# Side-chain replacements in a minibinder against an Rrf2 family transcriptional regulator

The target is an Rrf2 family transcriptional regulator from an Actinomycetota bacterium.

Target sequence: MTYPLGVWQAMLACAYIADKARVGDEDFISTARLAADLGLPTPSAAALLRRLTAAGLIDTREGARGGVRLAREPGAITLDDIVGAMQQARPLFATDHRIEVSGPTPARRQKQLRAALGSAEEALHEALREVTLADLAT

Starting binder sequence: MKFDKSKLEYESDDYFLFKAEGGVSALIDMDLSGKDKGVYVYIYKDDKLYEINLLDKNPEEKLEEIKDEISLSKSYKDIIDYFMKKAQ

Computed backbone of the complex, before any changes:
């Protein structure tokens, strides 16, 4: 599972973990339980949880009482933090295809298209920075 | 399920997922940007999750080696056995 479906699944996983922490009697949640409850293949859950851990959004613990938990308060985790964890510094739009062109007009058009996609991606990040995991608690 | 190499595809440059007989599933995930770069293989078999970390500063080359091994395989079992040997 990859971007953008992987982003959706990572958001669902974080919301699930936040909800379980809020309702109170489990500090860590096993990967297998998370995968089962979200209807994910267990390898898919493991991969997205590793990316979330590498980004500092989740803590992990080994052992019989191990699993995952949020590494930060739900109010300190934005949806954009989750997007960033899954993007790993790659832009949403791949624009690195280069075409040799003659004349300045086609080159200006490519620059304008890249700028438009860059602006759209920034607007997406701005919107997602306004939503925290705490905002998703009903 | 039947082995079909044409369904072993990238959803992105990072990973792909497949399922095999007996409830076995696997995912191959490539990490290009973290400090622990490499190819991460997750195998779920017999209610156990195995993680095989093929750390490599050139994970794209490692992934191509894995794709070559997959292309020579005659079954999902061959692919799973290849990775399980590396887990040891």
């Amino acid at each position: 599972m990859t971007y953008p479906l992987g982003v959706w699944q990572a958001m669902l996983a974080c919301a699930y973990i936040a909800d379980k922490a809020r309702v109170g009697d489990e500090d860590f949640i096993s990967t297998a339980r998370l995968a089962a409850d979200l209807g994910l293949p267990t390898p898919s859950a493991a991969a997205l949880l590793r990316r979330l851990t590498a980004a500092g959004l989740i803590d992990t613990r080994e052992g019989a009482r191990g699993g995952v938990r949020l590494a930060r308060e739900p109010g300190a985790i934005t949806l954009d933090d989750i997007v960033g964890a899954m993007q790993q510094a790659r832009p949403l739009f791949a624009t690195d295809h280069r075409i040799e062109v003659s004349g300045p007009t086609p080159a200006r058009r490519q620059k304008q298209l890249r700028a438009a996609l860059g602006s759209a991606e920034e607007a997406l990040h701005e919107a997602l920075r306004e939503v925290t995991l705490a905002d998703l608690a009903t | 399920m039947k082995f079909d190499k044409s369904k072993l595809e990238y959803e992105s440059d990072d990973y792909f997922l497949f399922k095999a007989e007996g409830g076995v599933s696997a995912l191959i995930d490539m990490d290009l940007s973290g400090k622990d770069k490499g190819v991460y293989v997750y195998i779920y078999k017999d209610d156990k999750l195995y993680e095989i970390n093929l750390l490599d500063k050139n994970p794209e080359e490692k992934l191509e080696e894995i794709k070559d091994e997959i292309s020579l395989s005659k079954s999902y079992k061959d692919i799973i056995d290849y990775f399980m040997k590396k887990a040891q």

All structures and effects on binding are computed, not measured, and rest on a structure prediction model's assessment of the interface.

## The binder's sheet and the target helix

Trial 1 introduces p.Ser12Asp/p.Asp31Asn into the starting binder, and predicted affinity is essentially unchanged. Loop residue 12, previously without a steady partner, now hydrogen bonds to the backbone of target Met1 and Thr2. On strand 3, neutral Asn31 still rests against target Arg50 but gives up the salt bridge. Gains and losses may cancel, or neither may matter much. The starting design remains the running best.

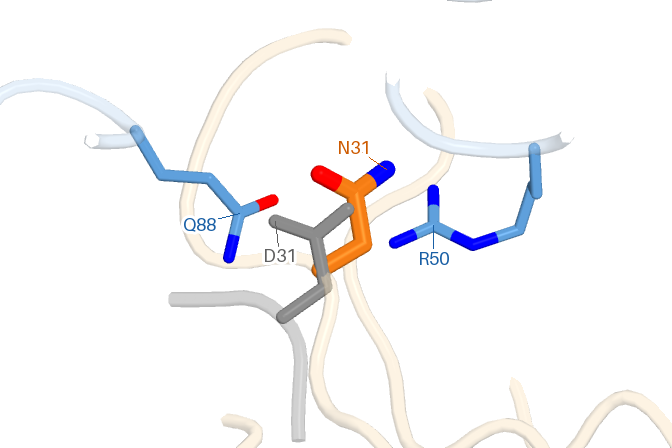
Binder p.Asp31Asn with target Arg50 and Gln88, showing the old side chain in gray, the new one in orange and target residues in blue. Each close-up shows one of several predicted models, with close polar atoms joined by dashes; the text goes by what most predictions agree on, which may be fewer bonds.

With p.Asp29Leu/p.Glu51Gln in trial 2, predicted affinity falls sharply. Binder Asp29, on strand 3, normally touches target Ala47 and forms a salt bridge with target Arg51, whereas binder Glu51 has no stable contact. The variant cannot be placed reliably on the target. Loss of the charge at position 29 is the likelier cause, though the replacements are not tested apart.

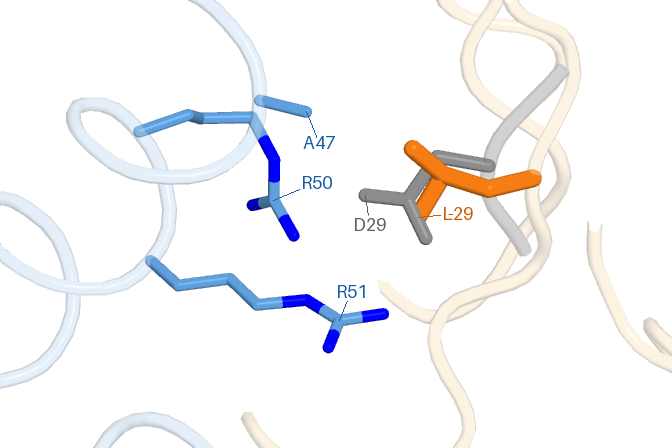
Binder p.Asp29Leu with target Ala47, Arg50 and Arg51.

Trial 3 tests p.Leu49Glu alone and gives a large fall in predicted affinity. The original leucine, on binder strand 5, lies against target Thr42 and Ala46; with glutamate, no dependable binding arrangement emerges. These small, uncharged target residues probably offer too little compensation for stripping water from a carboxylate.

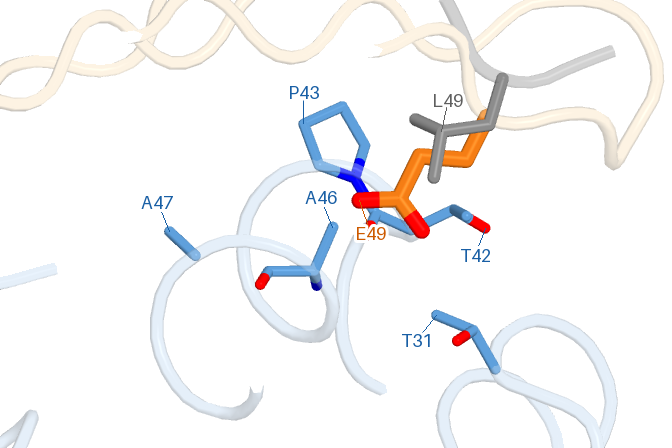
Binder p.Leu49Glu, overlaid on the earlier design's pose, with target Thr31, Thr42, Pro43 and Ala46.

In trial 4, p.Ser33Ala leaves predicted affinity about level. Serine and alanine both touch target Gln88 from this binder loop, so the hydroxyl appears dispensable. Binder Tyr10 also picks up a contact with target Leu5, without evident benefit, and the replacement is not kept.

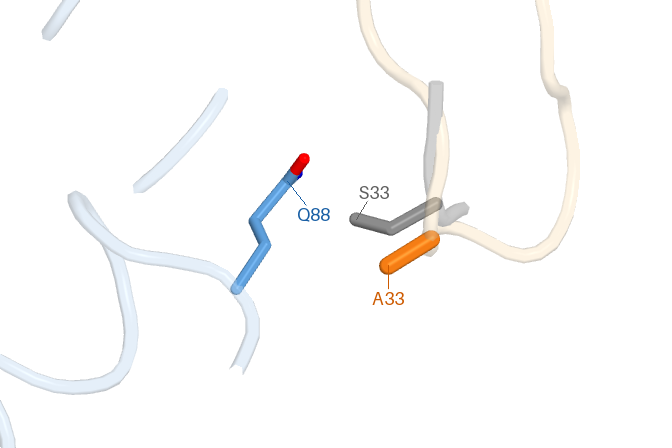
Binder p.Ser33Ala with target Gln88.

Trial 5 combines p.Tyr42Lys/p.Tyr44Gln, and predicted affinity falls steeply. In the running best, these strand 4 tyrosines cover much of the target helix: Tyr42 spans target Pro43, Ala46 and Ala47 and hydrogen bonds to Arg50, while Tyr44 meets target Thr42 and Pro43. The variant's position is uncertain. Flexible polar chains are presumably poor substitutes for broad rings here, although the share of each is unknown.

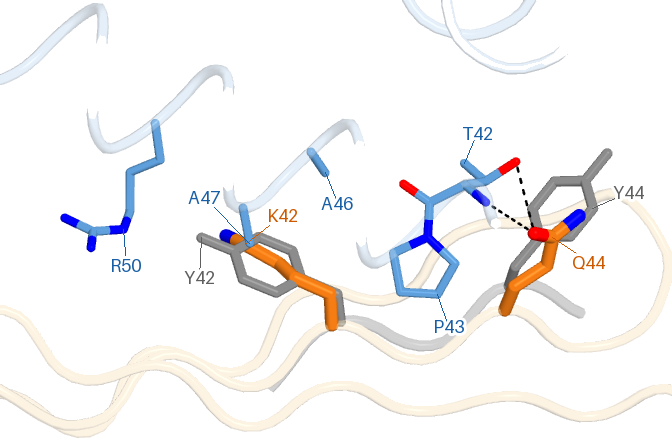
Binder p.Tyr42Lys/p.Tyr44Gln with target Thr42, Pro43, Ala46, Ala47 and Arg50.

The pair p.Ala26Lys/p.Leu49Phe in trial 6 brings a large fall in predicted affinity. Binder Ala26 only grazes target Pro43 beforehand, and Leu49 fits against target Thr42 and Ala46. Both replacements add bulk and one adds charge. Either could disturb the fit, but there is no trustworthy model of the complex to show how.

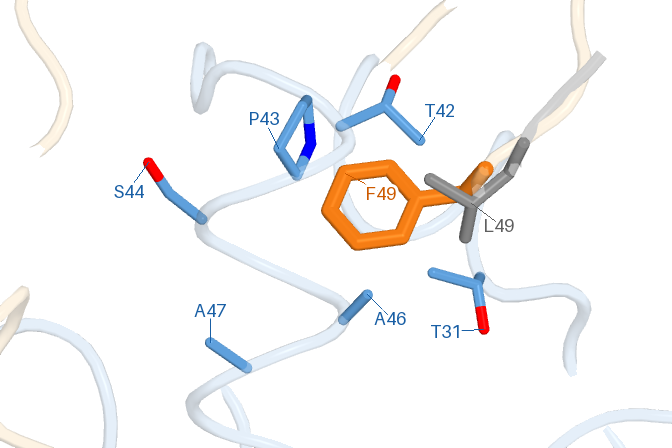
Binder p.Leu49Phe, superposed on the earlier design's pose, with target Thr31, Thr42, Pro43 and Ala46.

Trial 7 applies p.Leu17Ala/p.Leu49Glu, and predicted affinity falls far below that of the running best. Alanine shortens the strand 2 side chain that meets target Pro41, and the binder finds no settled orientation. Because the glutamate alone is already damaging, the result says little about binder Leu17.

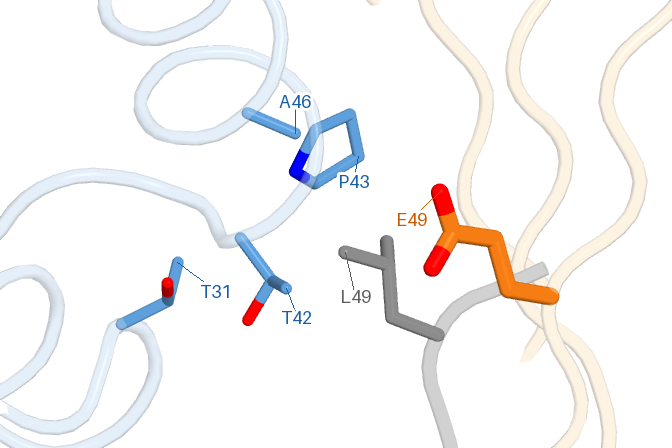
Binder p.Leu49Glu with target Thr31, Thr42, Pro43 and Ala46.

## Around target Arg50 and the target's amino terminus

For p.Tyr40Gln in trial 8, predicted affinity falls. Binder Tyr40, on strand 4, lies against target Arg50. Glutamine maintains contact and even adds a hydrogen bond, but binder Tyr42 loses its own hydrogen bond to that arginine and Asp31 loses its packing there. The aromatic ring may hold the arginine where these neighbors can engage it.

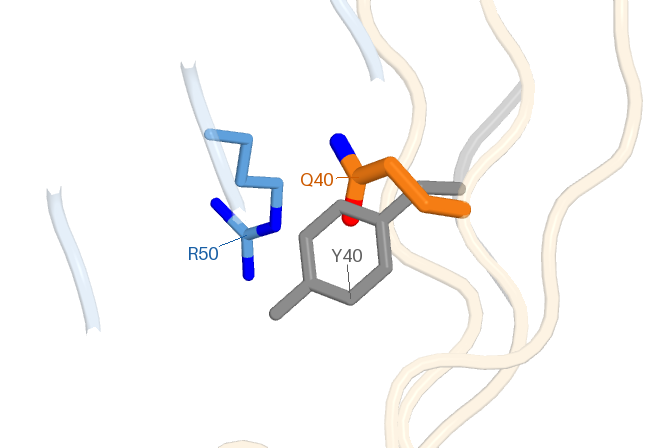
Binder p.Tyr40Gln with target Arg50.

Trial 9, p.Glu11Thr, makes no appreciable difference to predicted affinity. The strand 1 glutamate only brushes target Thr2, and threonine has no lasting contact, as fits a peripheral position. Elsewhere, a backbone hydrogen bond appears from binder Leu32 to target Gln88, and another disappears from binder Met30 to target Arg51. The running best is retained.

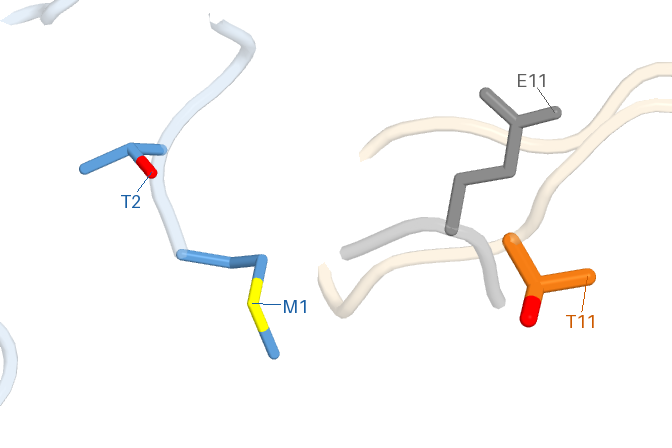
Binder p.Glu11Thr with target Met1 and Thr2.

When trial 10 introduces p.Asp29Trp/p.Tyr42Val, predicted affinity falls heavily. The binder gives up both the carboxylate that pairs with target Arg51 and the ring that covers target Pro43, Ala46 and Ala47, and its docking becomes uncertain. Either loss, or the bulk of tryptophan, could be responsible.

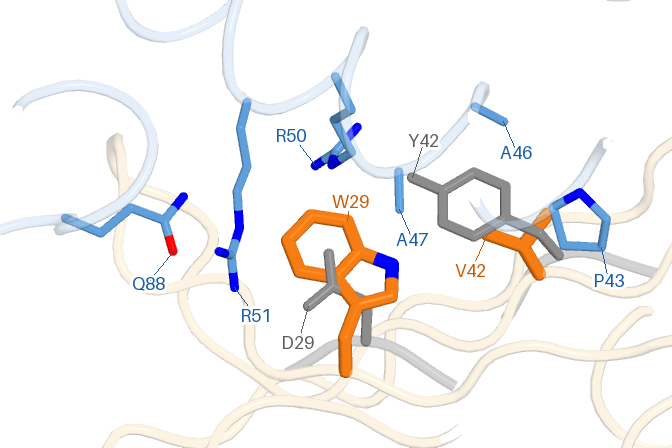
Binder p.Asp29Trp/p.Tyr42Val with target Pro43, Ala46, Ala47, Arg50 and Arg51.

Trial 11 makes the single replacement p.Tyr40Glu, and the fall in predicted affinity is large. An acid beside target Arg50 might seem complementary, yet no reliable complex results. Taken with the glutamine variant, this suggests that binder position 40 contributes through its flat aromatic surface, for which opposite charge is no substitute. Repulsion from binder Asp29 and Asp31 might add to the cost.

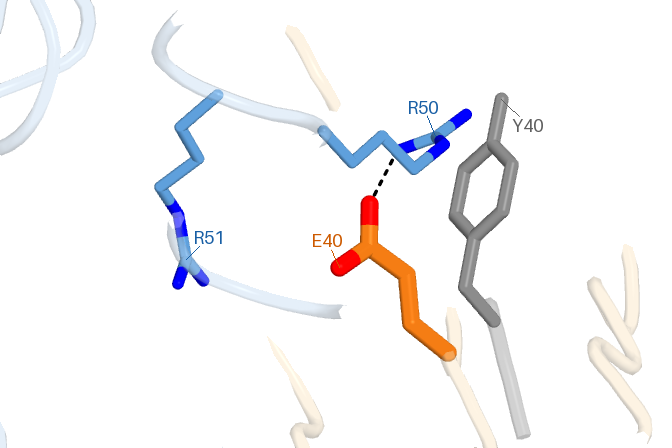
Binder p.Tyr40Glu with target Arg50 and Arg51.

With p.Glu11Leu/p.Tyr42Leu in trial 12, predicted affinity falls sharply, and the binding geometry is unresolved. Binder position 11 is peripheral and tolerates threonine, so suspicion rests mainly on position 42. Leucine is hydrophobic, but lacks both the ring and the hydroxyl that reaches target Arg50. The starting design is still the running best.

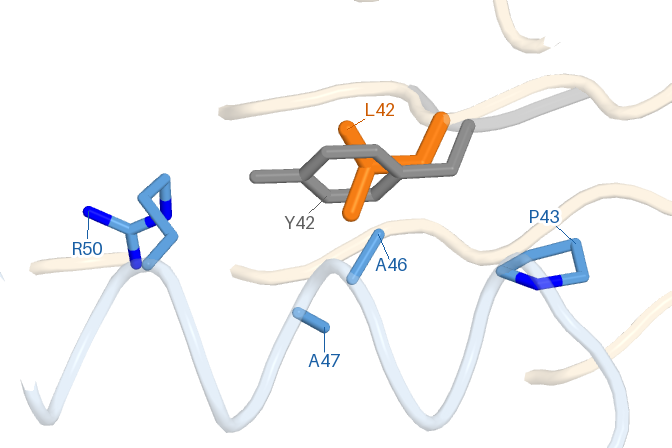
Binder p.Tyr42Leu with target Pro43, Ala46, Ala47 and Arg50.

## Along the target helix from Pro43 to Arg50

Trial 13 introduces p.Tyr15Phe/p.Leu27Gln, and predicted affinity rises. On binder strand 2, residue 15 exchanges contact with target Met1 for contact with Ala47 in the helix. On strand 3, Gln27 preserves leucine's contacts with target Pro43 and Ser44 and adds a hydrogen bond to the serine. A nonpolar ring against alanine and an amide beside serine are both plausible gains, and neither can be credited alone. Both enter the running best.

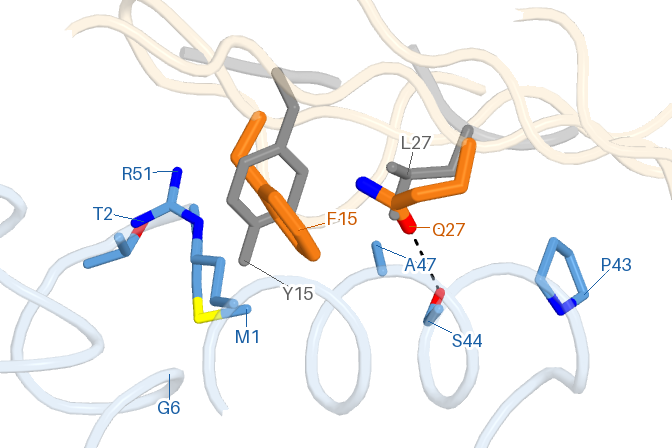
Binder p.Tyr15Phe/p.Leu27Gln with target Met1, Pro43, Ser44 and Ala47.

On that background, p.Gln27Ser/p.Asp31Ser in trial 14 gives a further rise in predicted affinity. Binder Ser27 lets go of target Ser44 but stays against Pro43 and hydrogen bonds to its backbone. Binder Ser31 trades the salt bridge with target Arg50 for a hydrogen bond. Binder Phe15 now reaches target Ser44, and binder Ser25 reaches Pro43, suggesting that a shorter residue 27 lets the sheet settle closer. Both serines are carried forward.

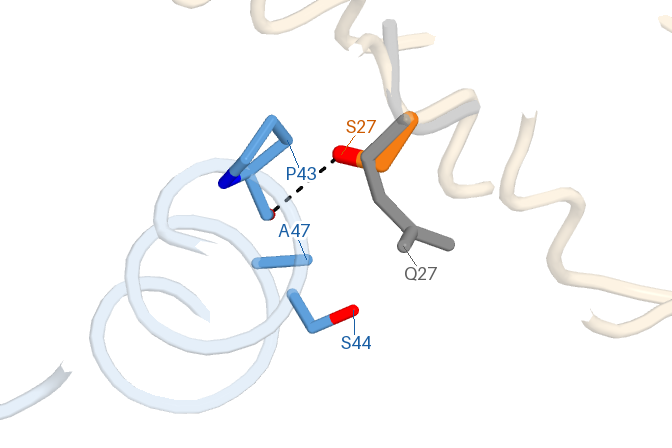
Binder p.Gln27Ser with target Pro43, Ser44 and Ala47.

Trial 15 reverses one of these with p.Ser31Asp, and predicted affinity holds steady. The salt bridge to target Arg50 returns, with no evident advantage over serine's hydrogen bond. This points to binder Ser27 as the main source of the preceding rise. The running best keeps Ser31.

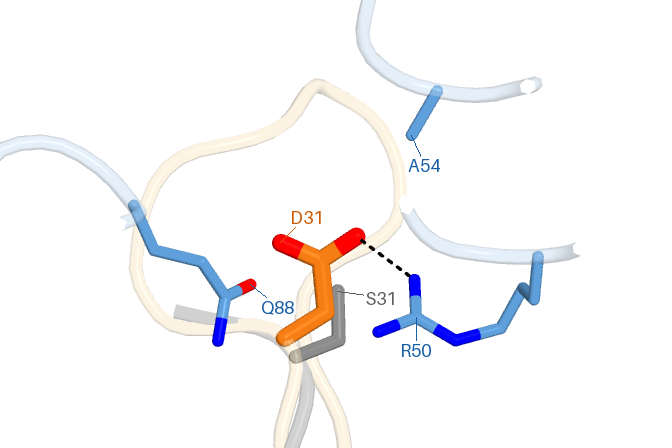
Binder p.Ser31Asp with target Arg50, Ala54 and Gln88.

In trial 16, p.Ser12Gly/p.Tyr42Val produces a steep fall in predicted affinity. Glycine loses the contact that binder Ser12 now makes with target Thr2. Valine still touches target Pro43 and Ala46 but no longer reaches Ala47 or Arg50, and the hydrogen bond from binder Ser31 to that arginine disappears too. Reduced coverage of the helix fits the other Tyr42 variants, although a more flexible loop could contribute.

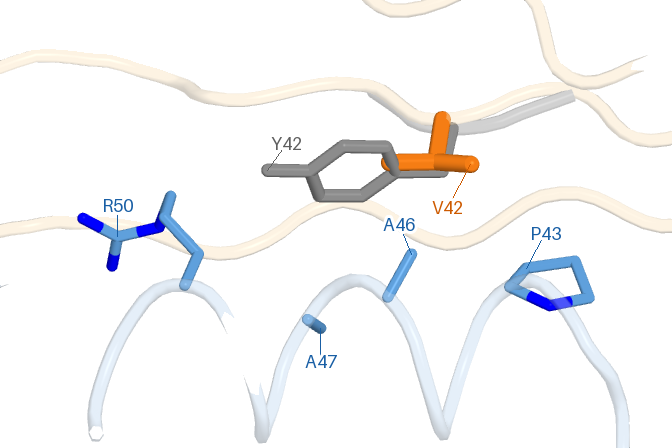
Binder p.Tyr42Val with target Pro43, Ala46, Ala47 and Arg50.

## The binder's loops and the rim of the interface

Trial 17 tests p.Gly23Asp, and predicted affinity rises. Neither residue makes steady contact with the target from this binder loop, so direct contacts do not explain the result. Elsewhere, binder Tyr10 gains contact with target Thr2, and binder Asp14 gains a backbone hydrogen bond to target Arg51. An indirect effect of loop shape or overall charge is possible. Asp23 joins the running best.

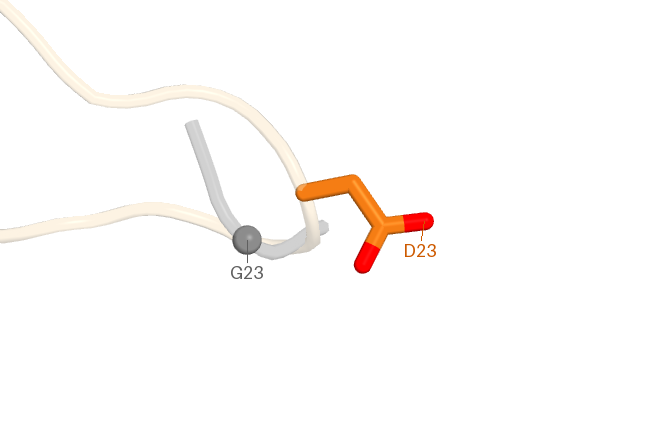
Binder p.Gly23Asp, with no target residue near enough to be drawn.

With p.Leu32Pro/p.Ser33Ala in trial 18, predicted affinity falls a long way, and the binder can no longer be placed with confidence. In the running best, Leu32 nestles against target Gln88 and Arg90 and makes a backbone hydrogen bond to Gln88. Proline has no amide hydrogen and constrains the backbone. It is the likelier cause, since Ala33 is tolerated in the starting design.

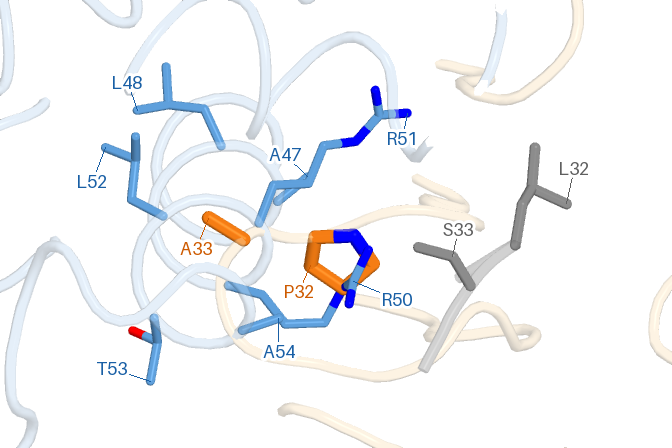
Binder p.Leu32Pro/p.Ser33Ala, overlaid on the earlier design's pose, with target Ala47, Arg50, Arg51 and Ala54.

Trial 19 pairs p.Leu17Ile/p.Ser33Leu, and predicted affinity falls. Binder Ile17 loses leucine's contact with target Pro41 and only skims Ser44, while binder Leu33 engages target Gln88 and Ala89 more fully than serine does. The Tyr10 and Asp14 contacts gained in trial 17 also vanish. Branching near the backbone may suit position 17 poorly, but the two effects are not separated, and neither replacement is kept.

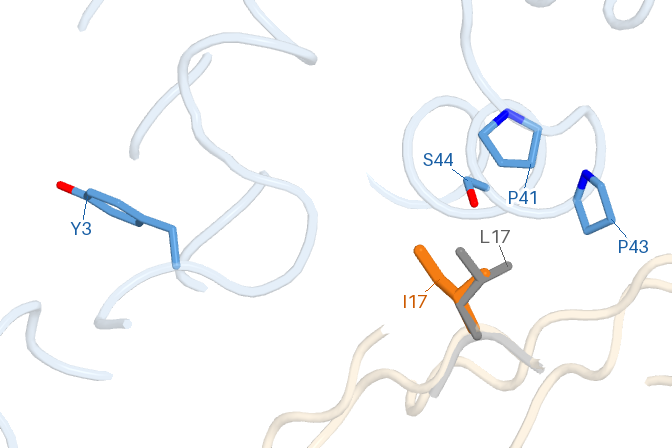
Binder p.Leu17Ile with target Tyr3, Pro41, Pro43 and Ser44.

## The interface as a whole

The best design overall comes from trial 17 and carries p.Tyr15Phe/p.Gly23Asp/p.Leu27Ser/p.Asp31Ser. Its predicted affinity is far above that of the start, and its interface is modelled with confidence.

Final binder sequence: MKFDKSKLEYESDDFFLFKAEGDVSASIDMSLSGKDKGVYVYIYKDDKLYEINLLDKNPEEKLEEIKDEISLSKSYKDIIDYFMKKAQ

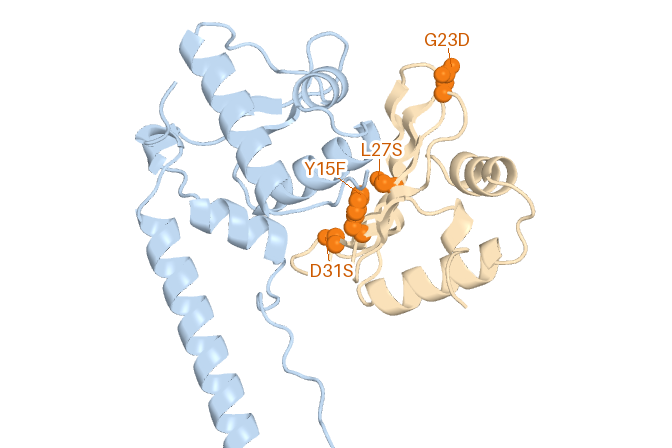
The final complex, with the target in pale blue, the binder in pale orange and side chains that differ from the start as orange spheres.

The predictions favor a binder sheet that covers the target helix from Thr42 to Arg51, with nonpolar surface against its proline and alanines and aromatic or polar partners for its arginines. Single replacements give the firmest support to binder Tyr40, against target Arg50, and binder Leu49, against target Ala46. Binder Tyr42 also appears central, since every variant lacking it fares much worse, though each carries a second replacement. Paired replacements likewise suggest keeping the binder's acid at 29, its ring at 44 and its leucines at 17 and 32.

At binder position 27, the predictions favor a small hydrogen bond donor that can reach the backbone of target Pro43. Phe15 accompanies a gain without being isolated, and Asp23 seems to help indirectly. Binder position 31 accepts serine or aspartate, and positions 11 and 33 tolerate threonine and alanine, respectively.

The predictions disfavor glutamate at binder position 49, glutamine or glutamate at 40 and, less certainly, nonaromatic residues at 42, hydrophobic residues at 29 and proline at 32. An added hydrogen bond or salt bridge does not by itself raise predicted affinity, particularly when it costs a well-placed ring.